# Designing a nanobody against MntR

An aspartate on a helix of MntR, a manganese transport regulator from Bacillota, sits between two arginines of the starting nanobody. Nearby, aromatic side chains from the binder's CDR2 loop cover a largely nonpolar patch. The structures here are modeled rather than measured, so every effect on binding is a prediction.

Target sequence: MKLTAGKLRYLMTVDGLQGSLPKVRCIDVAVQLGISRASVCKMLSSLSREGLLEQLPDKSLHITPLGCQMTEQYAQQYQKLYPVFHQMGLSEFDAQECVMALLSQLSEQTLKNVCACFTPQASSLSA

Starting nanobody: QVQLQESGGGLVQAGGSLRLSCAASGRISNLREMGWYRQAPGKERELVATITVFGFTYYADSVRGRFTIARDNAKNTVYLQMNSLNPEDTAVYYCNARRWDSSSEEHYYYWGQGTQVTVSS

Structure prediction before any mutation:
């Protein structure tokens, strides 16, 4: 169950606007992302067919429980990885871009291994 | 449960700046979004700014360019930097957080007690 960086970005934009606006539509997502409405609506339709978004009769968009479950897994990994990139001296935008790329490209197991390299571990006794 | 504690409110002259903070405690591992709302006397509570766990921000038009929201996930704290304040920004500012619960498949919303911001002319 792997999302491309683009799909993840679109889902999380809808999720964020859902908490901020009474009604989220394609145009709201397009304005937020700074891209054409046609491209946004095409991607949102694709996500709806995958069961990750739904459009209600009033044309509002909502992230589904499946969409929330999938993005929750990415959110936990993001919280672990973002500080690593930001502490490198990258801008907030560049650090975000790096983490989103890793989340979309790497397998779940590889992400777990990468996160373990940056998580403090108990010191082992040297023999 | 999630508890939210605001700080940083107060009295400031027009054109001045304030920085609000909101610390979350309790069951905070699932906070997808945090933000700020405000309510002026006789008006409805209105959105000011939000920020997701991924760092995506949203601002009300009335504060865009003057206010900046930031989130420190390690401290579970959200900040609102308010610059170029004017008297119309006078309100009680409330911290808000949203959690998604996988077992109930519902979003839960939490609110702080509010902190007063007063901008004198």
């Amino acid at each position: 169950m792997k999302l491309t960086a683009g799909k993840l970005r679109y889902l999380m934009t809808v999720d964020g606007l859902q908490g901020s606006l009474p009604k989220v539509r394609c145009i709201d997502v397009a304005v937020q992302l700074g891209i054409s409405r046609a491209s946004v609506c095409k991607m949102l339709s694709s996500l709806s067919r995958e069961g990750l978004l739904e459009q209600l009769p009033d044309k509002s968009l909502h992230i589904t429980p499946l969409g929330c479950q999938m993005t929750e897994q990415y959110a936990q990994q993001y919280q672990k990885l973002y500080p690593v990139f930001h502490q490198m001296g990258l801008s907030e935008f560049d650090a975000q871009e790096c983490v989103m790329a890793l989340l979309s490209q790497l397998s779940e197991q590889t992400l777990k291994n990468v996160c373990a390299c940056f998580t403090p571990q108990a010191s082992s006794l040297s023999a | 449960q999630v508890q939210l504690q605001e700080s940083g409110g107060g009295l400031v002259q027009a054109g001045g700046s304030l920085r609000l903070s909101c610390a979350a405690s309790g069951r905070i591992s699932n906070l997808r979004e945090m933000g700020w709302y405000r309510q002026a006397p006789g008006k409805e509570r209105e959105l000011v700014a939000t920020i997701t766990v991924f760092g995506f921000t949203y601002y009300a038009d009335s504060v865009r360019g003057r206010f900046t929201i930031a989130r420190d996930n390690a401290k579970n704290t959200v900040y609102l930097q308010m610059n170029s304040l004017n008297p119309e920004d006078t309100a009680v500012y409330y911290c808000n957080a949203r959690r998604w619960d996988s077992s109930s498949e519902e979003h839960y919303y939490y609110w702080g007690q509010g902190t007063q911001v007063t901008v004198s002319s």

Residues are numbered sequentially along each chain, without an antibody numbering scheme. Every replacement is in the binder, and each variant is built from and compared with the best design so far.

## Variant 1

Problem: What does F56H do in CDR2?

Solution: It ranks lower, and F56 stays. Phenylalanine lies against the target's R9 and M12. Histidine keeps M12 and hydrogen-bonds to the target's Q96 but loses R9. The new bond apparently cannot make up for a smaller, more polar ring.

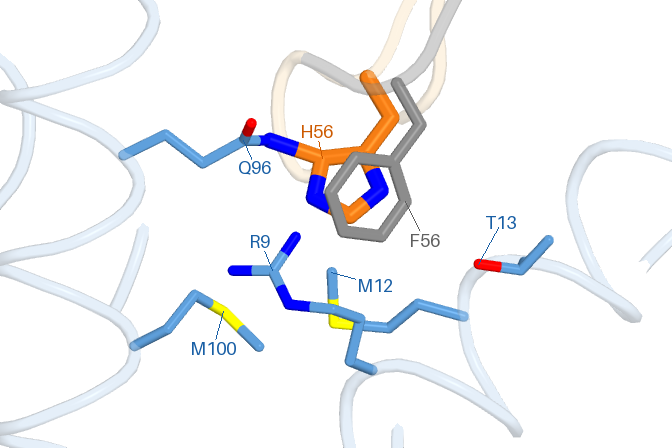
F56H near the target's R9, M12 and Q96, with the old side chain gray, the new one orange and target residues blue. Only one of the repeated predictions is pictured each time, with dashes for its possible hydrogen bonds; the discussion ignores those that don't recur across predictions.

## Variant 2

Problem: How does the neighboring G55E fare?

Solution: It comes out ahead in the prediction and is carried forward. Glycine only grazes the target's Q96, whereas E55 makes a backbone hydrogen bond to it and rests against the target's Y82. The binder's N30 also gains a hydrogen bond to the target's E72. The benefit may come from filling unused space.

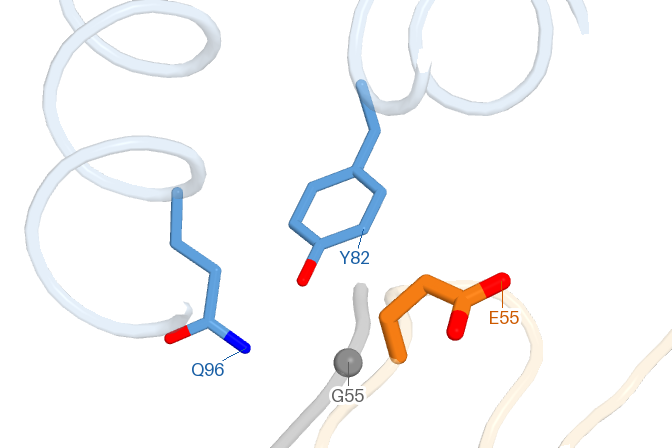
G55E with the target's Y82 and Q96.

## Variant 3

Problem: What follows from R32Y/E33K/T52A, across CDR1 and CDR2?

Solution: Predicted binding is far weaker, and no reliable pose emerges. R32 had formed salt bridges with the target's D15 and E72 and a hydrogen bond to its T71, while E33 lay against its G19 and T52 brushed its G16. Losing the arginine's charge is a plausible cause, but the three effects cannot be separated.

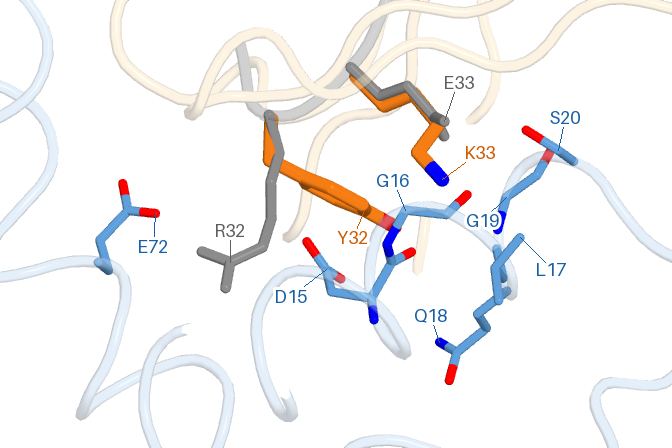
R32Y and E33K laid onto the earlier pose, near the target's D15, G19 and E72.

## Variant 4

Problem: How does R32V/F56E/Y58I compare?

Solution: It ranks far lower, with no dependable placement on the target. It removes R32's salt bridges, the F56 ring, and the Y58 ring that covered the target's L17, S20 and L21. Any of these losses could contribute.

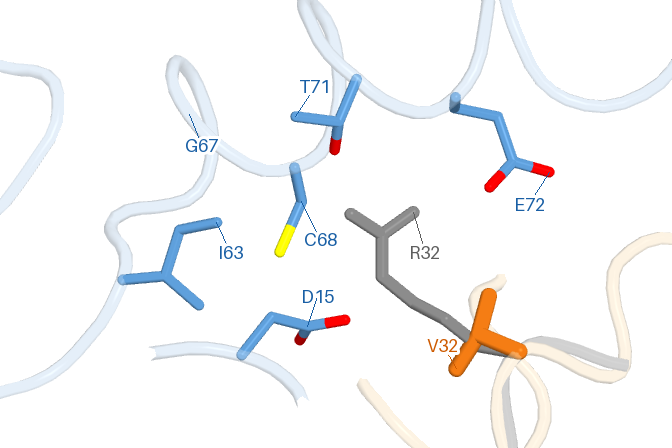
R32V laid onto the earlier pose, near the target's D15, T71 and E72.

## Variant 5

Problem: What does R98V do in CDR3?

Solution: The result is a large predicted loss. R98 holds the target's D15 through both a salt bridge and a hydrogen bond to its backbone. Short, uncharged valine finds no lasting contact, and the binder's W100 leaves the target's P65. The charge pair appears to anchor this loop.

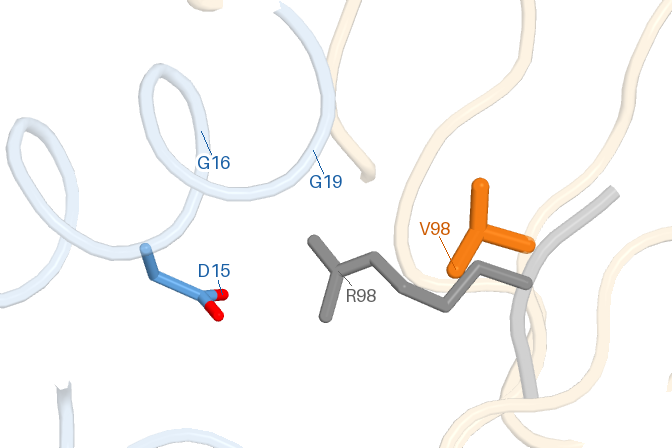
R98V with the target's D15, G16 and G19.

## Variant 6

Problem: How does F54Q in CDR2 change the ranking?

Solution: It ranks much lower. F54 nestles among the target's M12, T71, A75 and Y78, with a backbone hydrogen bond to Y78. Glutamine retains only the packing against M12 and Y78, and the binder's N30 and R32 lose their bonds to the target's E72. A flexible amide seems a poor fit for this mostly nonpolar pocket.

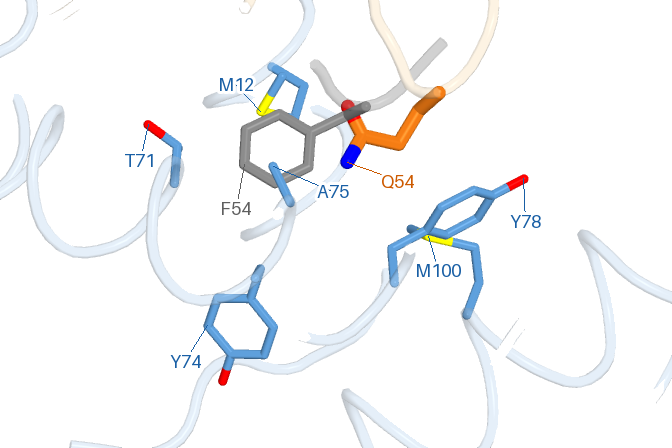
F54Q with the target's M12, T71, A75 and Y78.

## Variant 7

Problem: And what about F54I?

Solution: Predicted binding is weaker. Isoleucine touches the target's M12 and Y78 and makes a backbone hydrogen bond to its Q96, but misses T71 and A75. The binder's E55 also leaves the target's Y82. The loss is smaller than with glutamine, suggesting that nonpolar character helps but the ring's size and shape matter too.

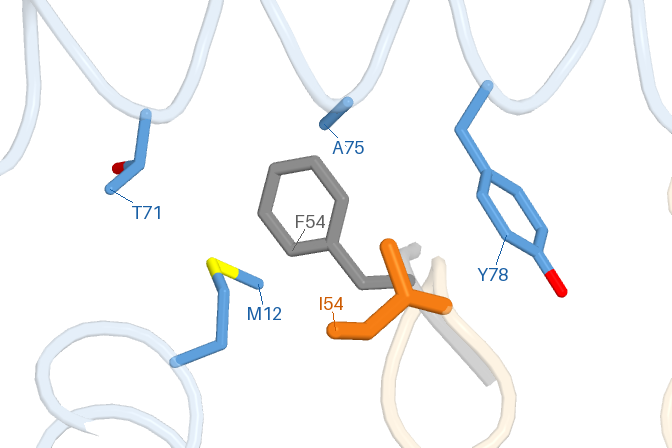
F54I with the target's M12, T71, A75 and Y78.

## Variant 8

Problem: What is the effect of F56S?

Solution: It comes out behind in the prediction. F56 now spans the target's R9, M12, Q96 and M100, and serine keeps no steady contact. As with histidine, giving up nonpolar surface is the likely cost.

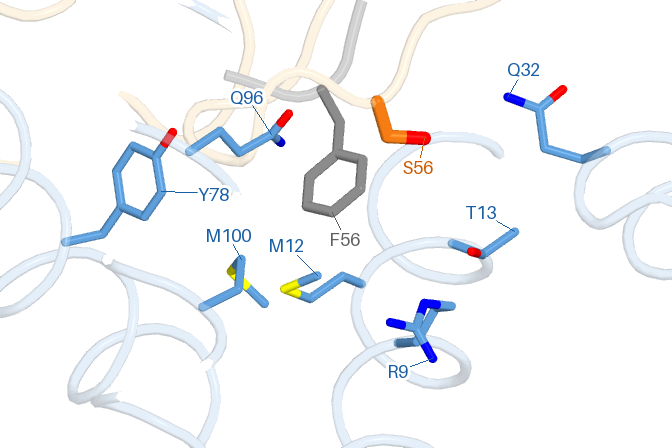
F56S with the target's R9, M12, Q96 and M100.

## Variant 9

Problem: Does H107V in CDR3 make a difference?

Solution: It ranks lower. Histidine only skims the target's D15, Q18 and C68, and valine loses those touches. The binder's R32 also slips off the target's C68, and N30 loses its bond to the target's E72. H107 may support its neighbors, though its own contacts explain little.

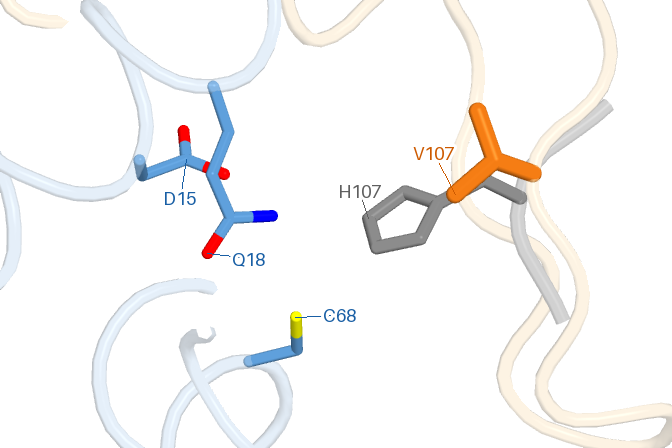
H107V with the target's D15, Q18 and C68.

## Variant 10

Problem: How does E33D in CDR1 fare?

Solution: This is a predicted loss. Glutamate rests on the target's G19, while aspartate, one carbon shorter, just grazes its G16. With the charge unchanged, reach is the likely issue.

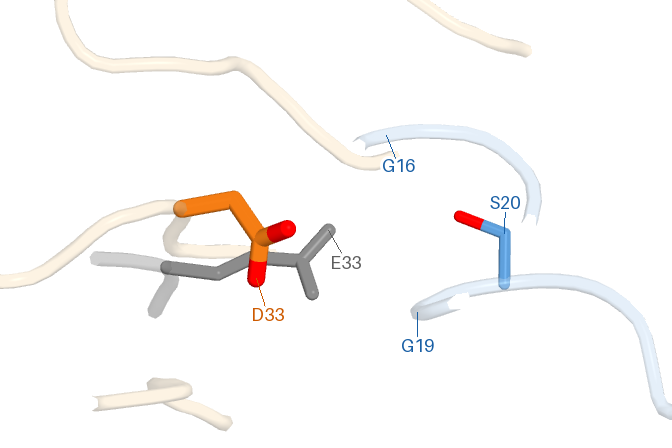
E33D with the target's G16, G19 and S20.

## Variant 11

Problem: What happens with R98Y?

Solution: Predicted binding is much weaker. Tyrosine settles against the target's G19 but gives up both bonds to its D15. Together with valine, this suggests that bulk cannot substitute for arginine's charge and hydrogen bonding.

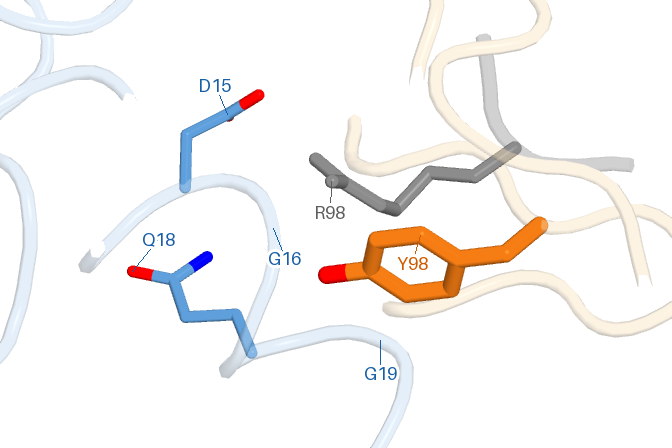
R98Y with the target's D15 and G19.

## Variant 12

Problem: Where does R32Y/V53L/R98Y rank?

Solution: It ranks far lower, and its pose is uncertain. Both arginines that paired with the target's D15 are gone, and the valine against its A75 and Q79 is enlarged. R98Y alone is already costly, so little can be said about the other two replacements.

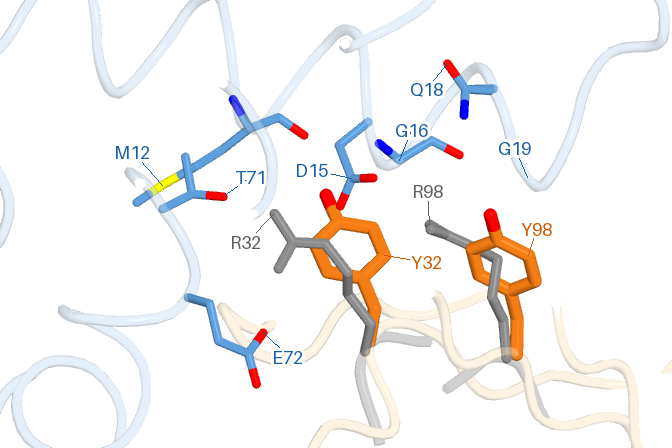
R32Y and R98Y laid onto the earlier pose, near the target's D15, G19 and E72.

## Variant 13

Problem: What does E33Q do?

Solution: It brings a predicted gain and joins G55E in the best design so far. Glutamine keeps the contact with the target's G19 and adds hydrogen bonds to its S20 and G16 backbone. The amide has glutamate's reach but can donate to a backbone carbonyl, which probably explains the gain. The binder's N30 loses its bond to the target's E72, so that bond seems dispensable.

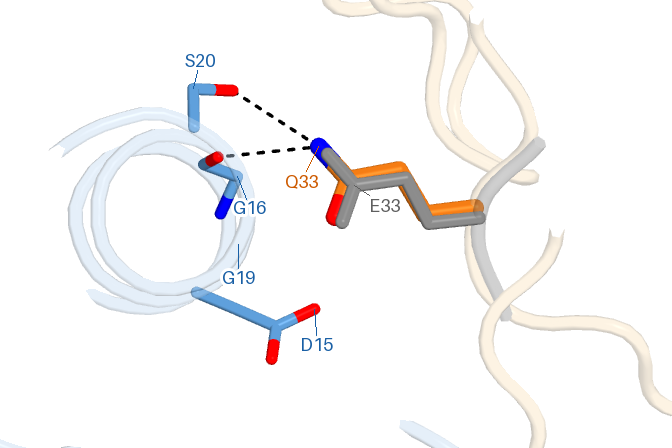
E33Q with the target's G16, G19 and S20.

## Variant 14

Problem: How does R32K/Q33R/V53A compare?

Solution: It falls far behind in the prediction. K32 keeps bonds to the target's D15 and T71 but loses C68 and E72. R33 still bonds to the target's S20, trading the G16 backbone for that of Q18. A53 gives up close packing on the target's A75 and Q79. New hydrogen bonds elsewhere do not compensate, and no single replacement can be blamed.

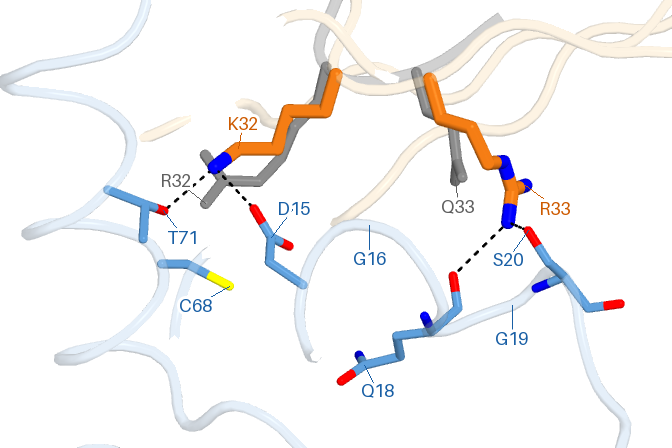
R32K and Q33R with the target's D15, G16, Q18, S20 and T71.

## Variant 15

Problem: What comes of F56Y/Y58D/W100I, across CDR2 and CDR3?

Solution: A large predicted loss follows, without a trustworthy pose. F56 gains a hydroxyl, a charge replaces the ring beside the target's L17 and L21, and the tryptophan on its P65 and C68 shrinks. Lost nonpolar coverage could be responsible, but the replacements are confounded.

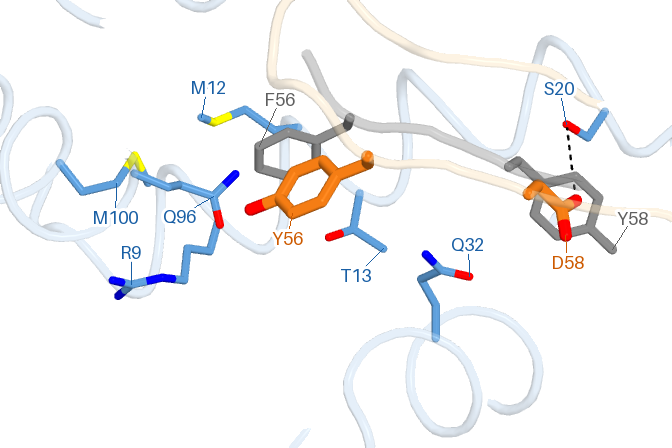
F56Y and Y58D with the target's R9, M12, S20 and Q32.

## Variant 16

Problem: Does S102R in CDR3 alter the ranking?

Solution: The ranking is essentially unchanged, and S102 stays. Neither side chain holds a steady contact, so the added charge apparently finds no partner. The binder's R32 loses its salt bridge to the target's E72 at no evident cost.

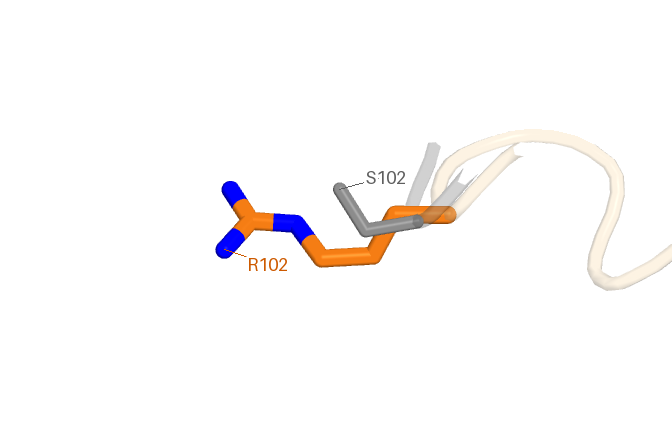
S102R, with no target residue close enough to be drawn.

## Variant 17

Problem: How does N30F/E55Y/Y58F, across CDR1 and CDR2, fare?

Solution: Predicted binding is stronger, and all three replacements are kept. N30 only brushed the target's E72, whereas F30 lies on its A75. Y55 retains the contacts with the target's Y82 and Q96 and adds Y78. F58 keeps the target's L17, exchanging S20 and L21 for T13, G16 and Q32. Broader aromatic packing may outweigh the loss of R32's salt bridge to the target's E72, though the credit belongs to the set.

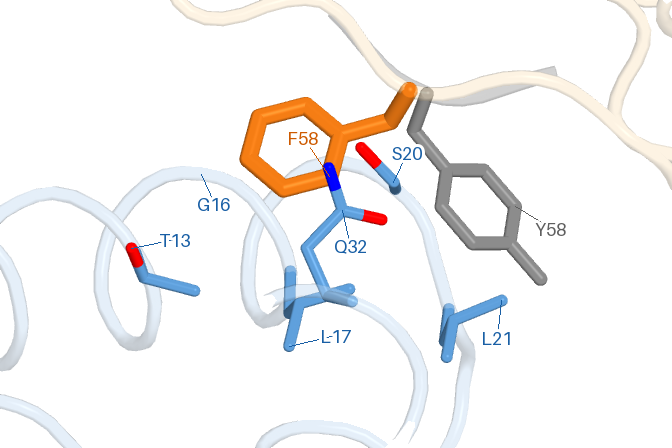
Y58F with the target's T13, G16, L17, S20, L21 and Q32.

## Variant 18

Problem: What is the effect of R32Y/V53L/F54V?

Solution: It ranks far lower. Y32 touches the target's D15, T71 and A75 but forms neither of arginine's bonds. L53 adds contact with the target's A75, while V54 loses its T71 and the hydrogen bond to its Y78. The result fits the earlier losses at position 54, without isolating a cause.

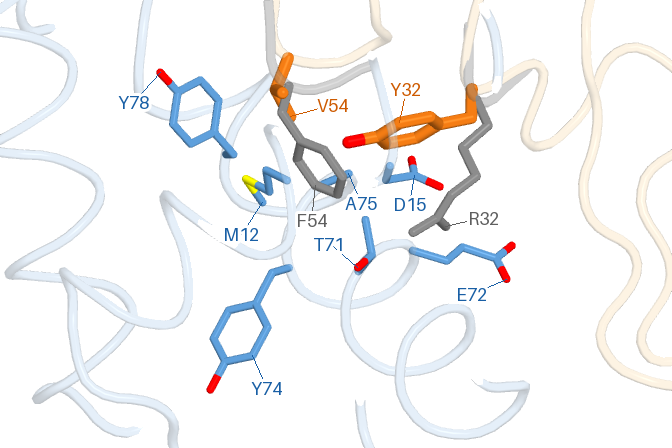
F54V and R32Y with the target's M12, D15, T71, A75 and Y78.

## What this target wants

The best design overall is variant 17, carrying N30F/E33Q/G55Y/Y58F. It ranks far higher than the start, and its interface is modeled with confidence.

Final nanobody: QVQLQESGGGLVQAGGSLRLSCAASGRISFLRQMGWYRQAPGKERELVATITVFYFTFYADSVRGRFTIARDNAKNTVYLQMNSLNPEDTAVYYCNARRWDSSSEEHYYYWGQGTQVTVSS

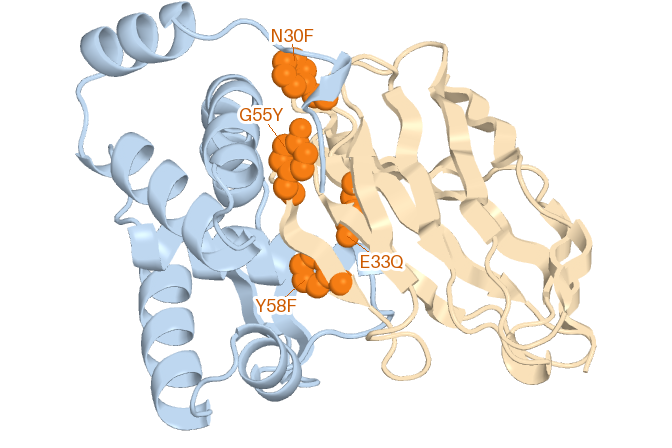
The final complex, with the target pale blue, the binder pale orange and side chains that differ from the start as orange spheres.

The predictions favor arginines at binder positions 98 and 32, both paired with the target's D15. The evidence is direct for R98, whereas R32 changes only in combinations. They also favor phenylalanine at 54, in the target's M12, T71, A75 and Y78 pocket, and at 56, against its R9, M12 and M100.

Around this core, binder position 33 does best with a neutral amide long enough to reach the target's G16 and S20. Position 55 benefits from a side chain that reaches the target's Y82, and F30, Y55 and F58 are favored as a group.

The predictions argue against removing the partners of the target's D15, putting smaller or polar residues at binder positions 54 or 56, shortening 33, or replacing H107 with valine. Extra positive charge at 102, which makes no steady contact, offers no predicted benefit.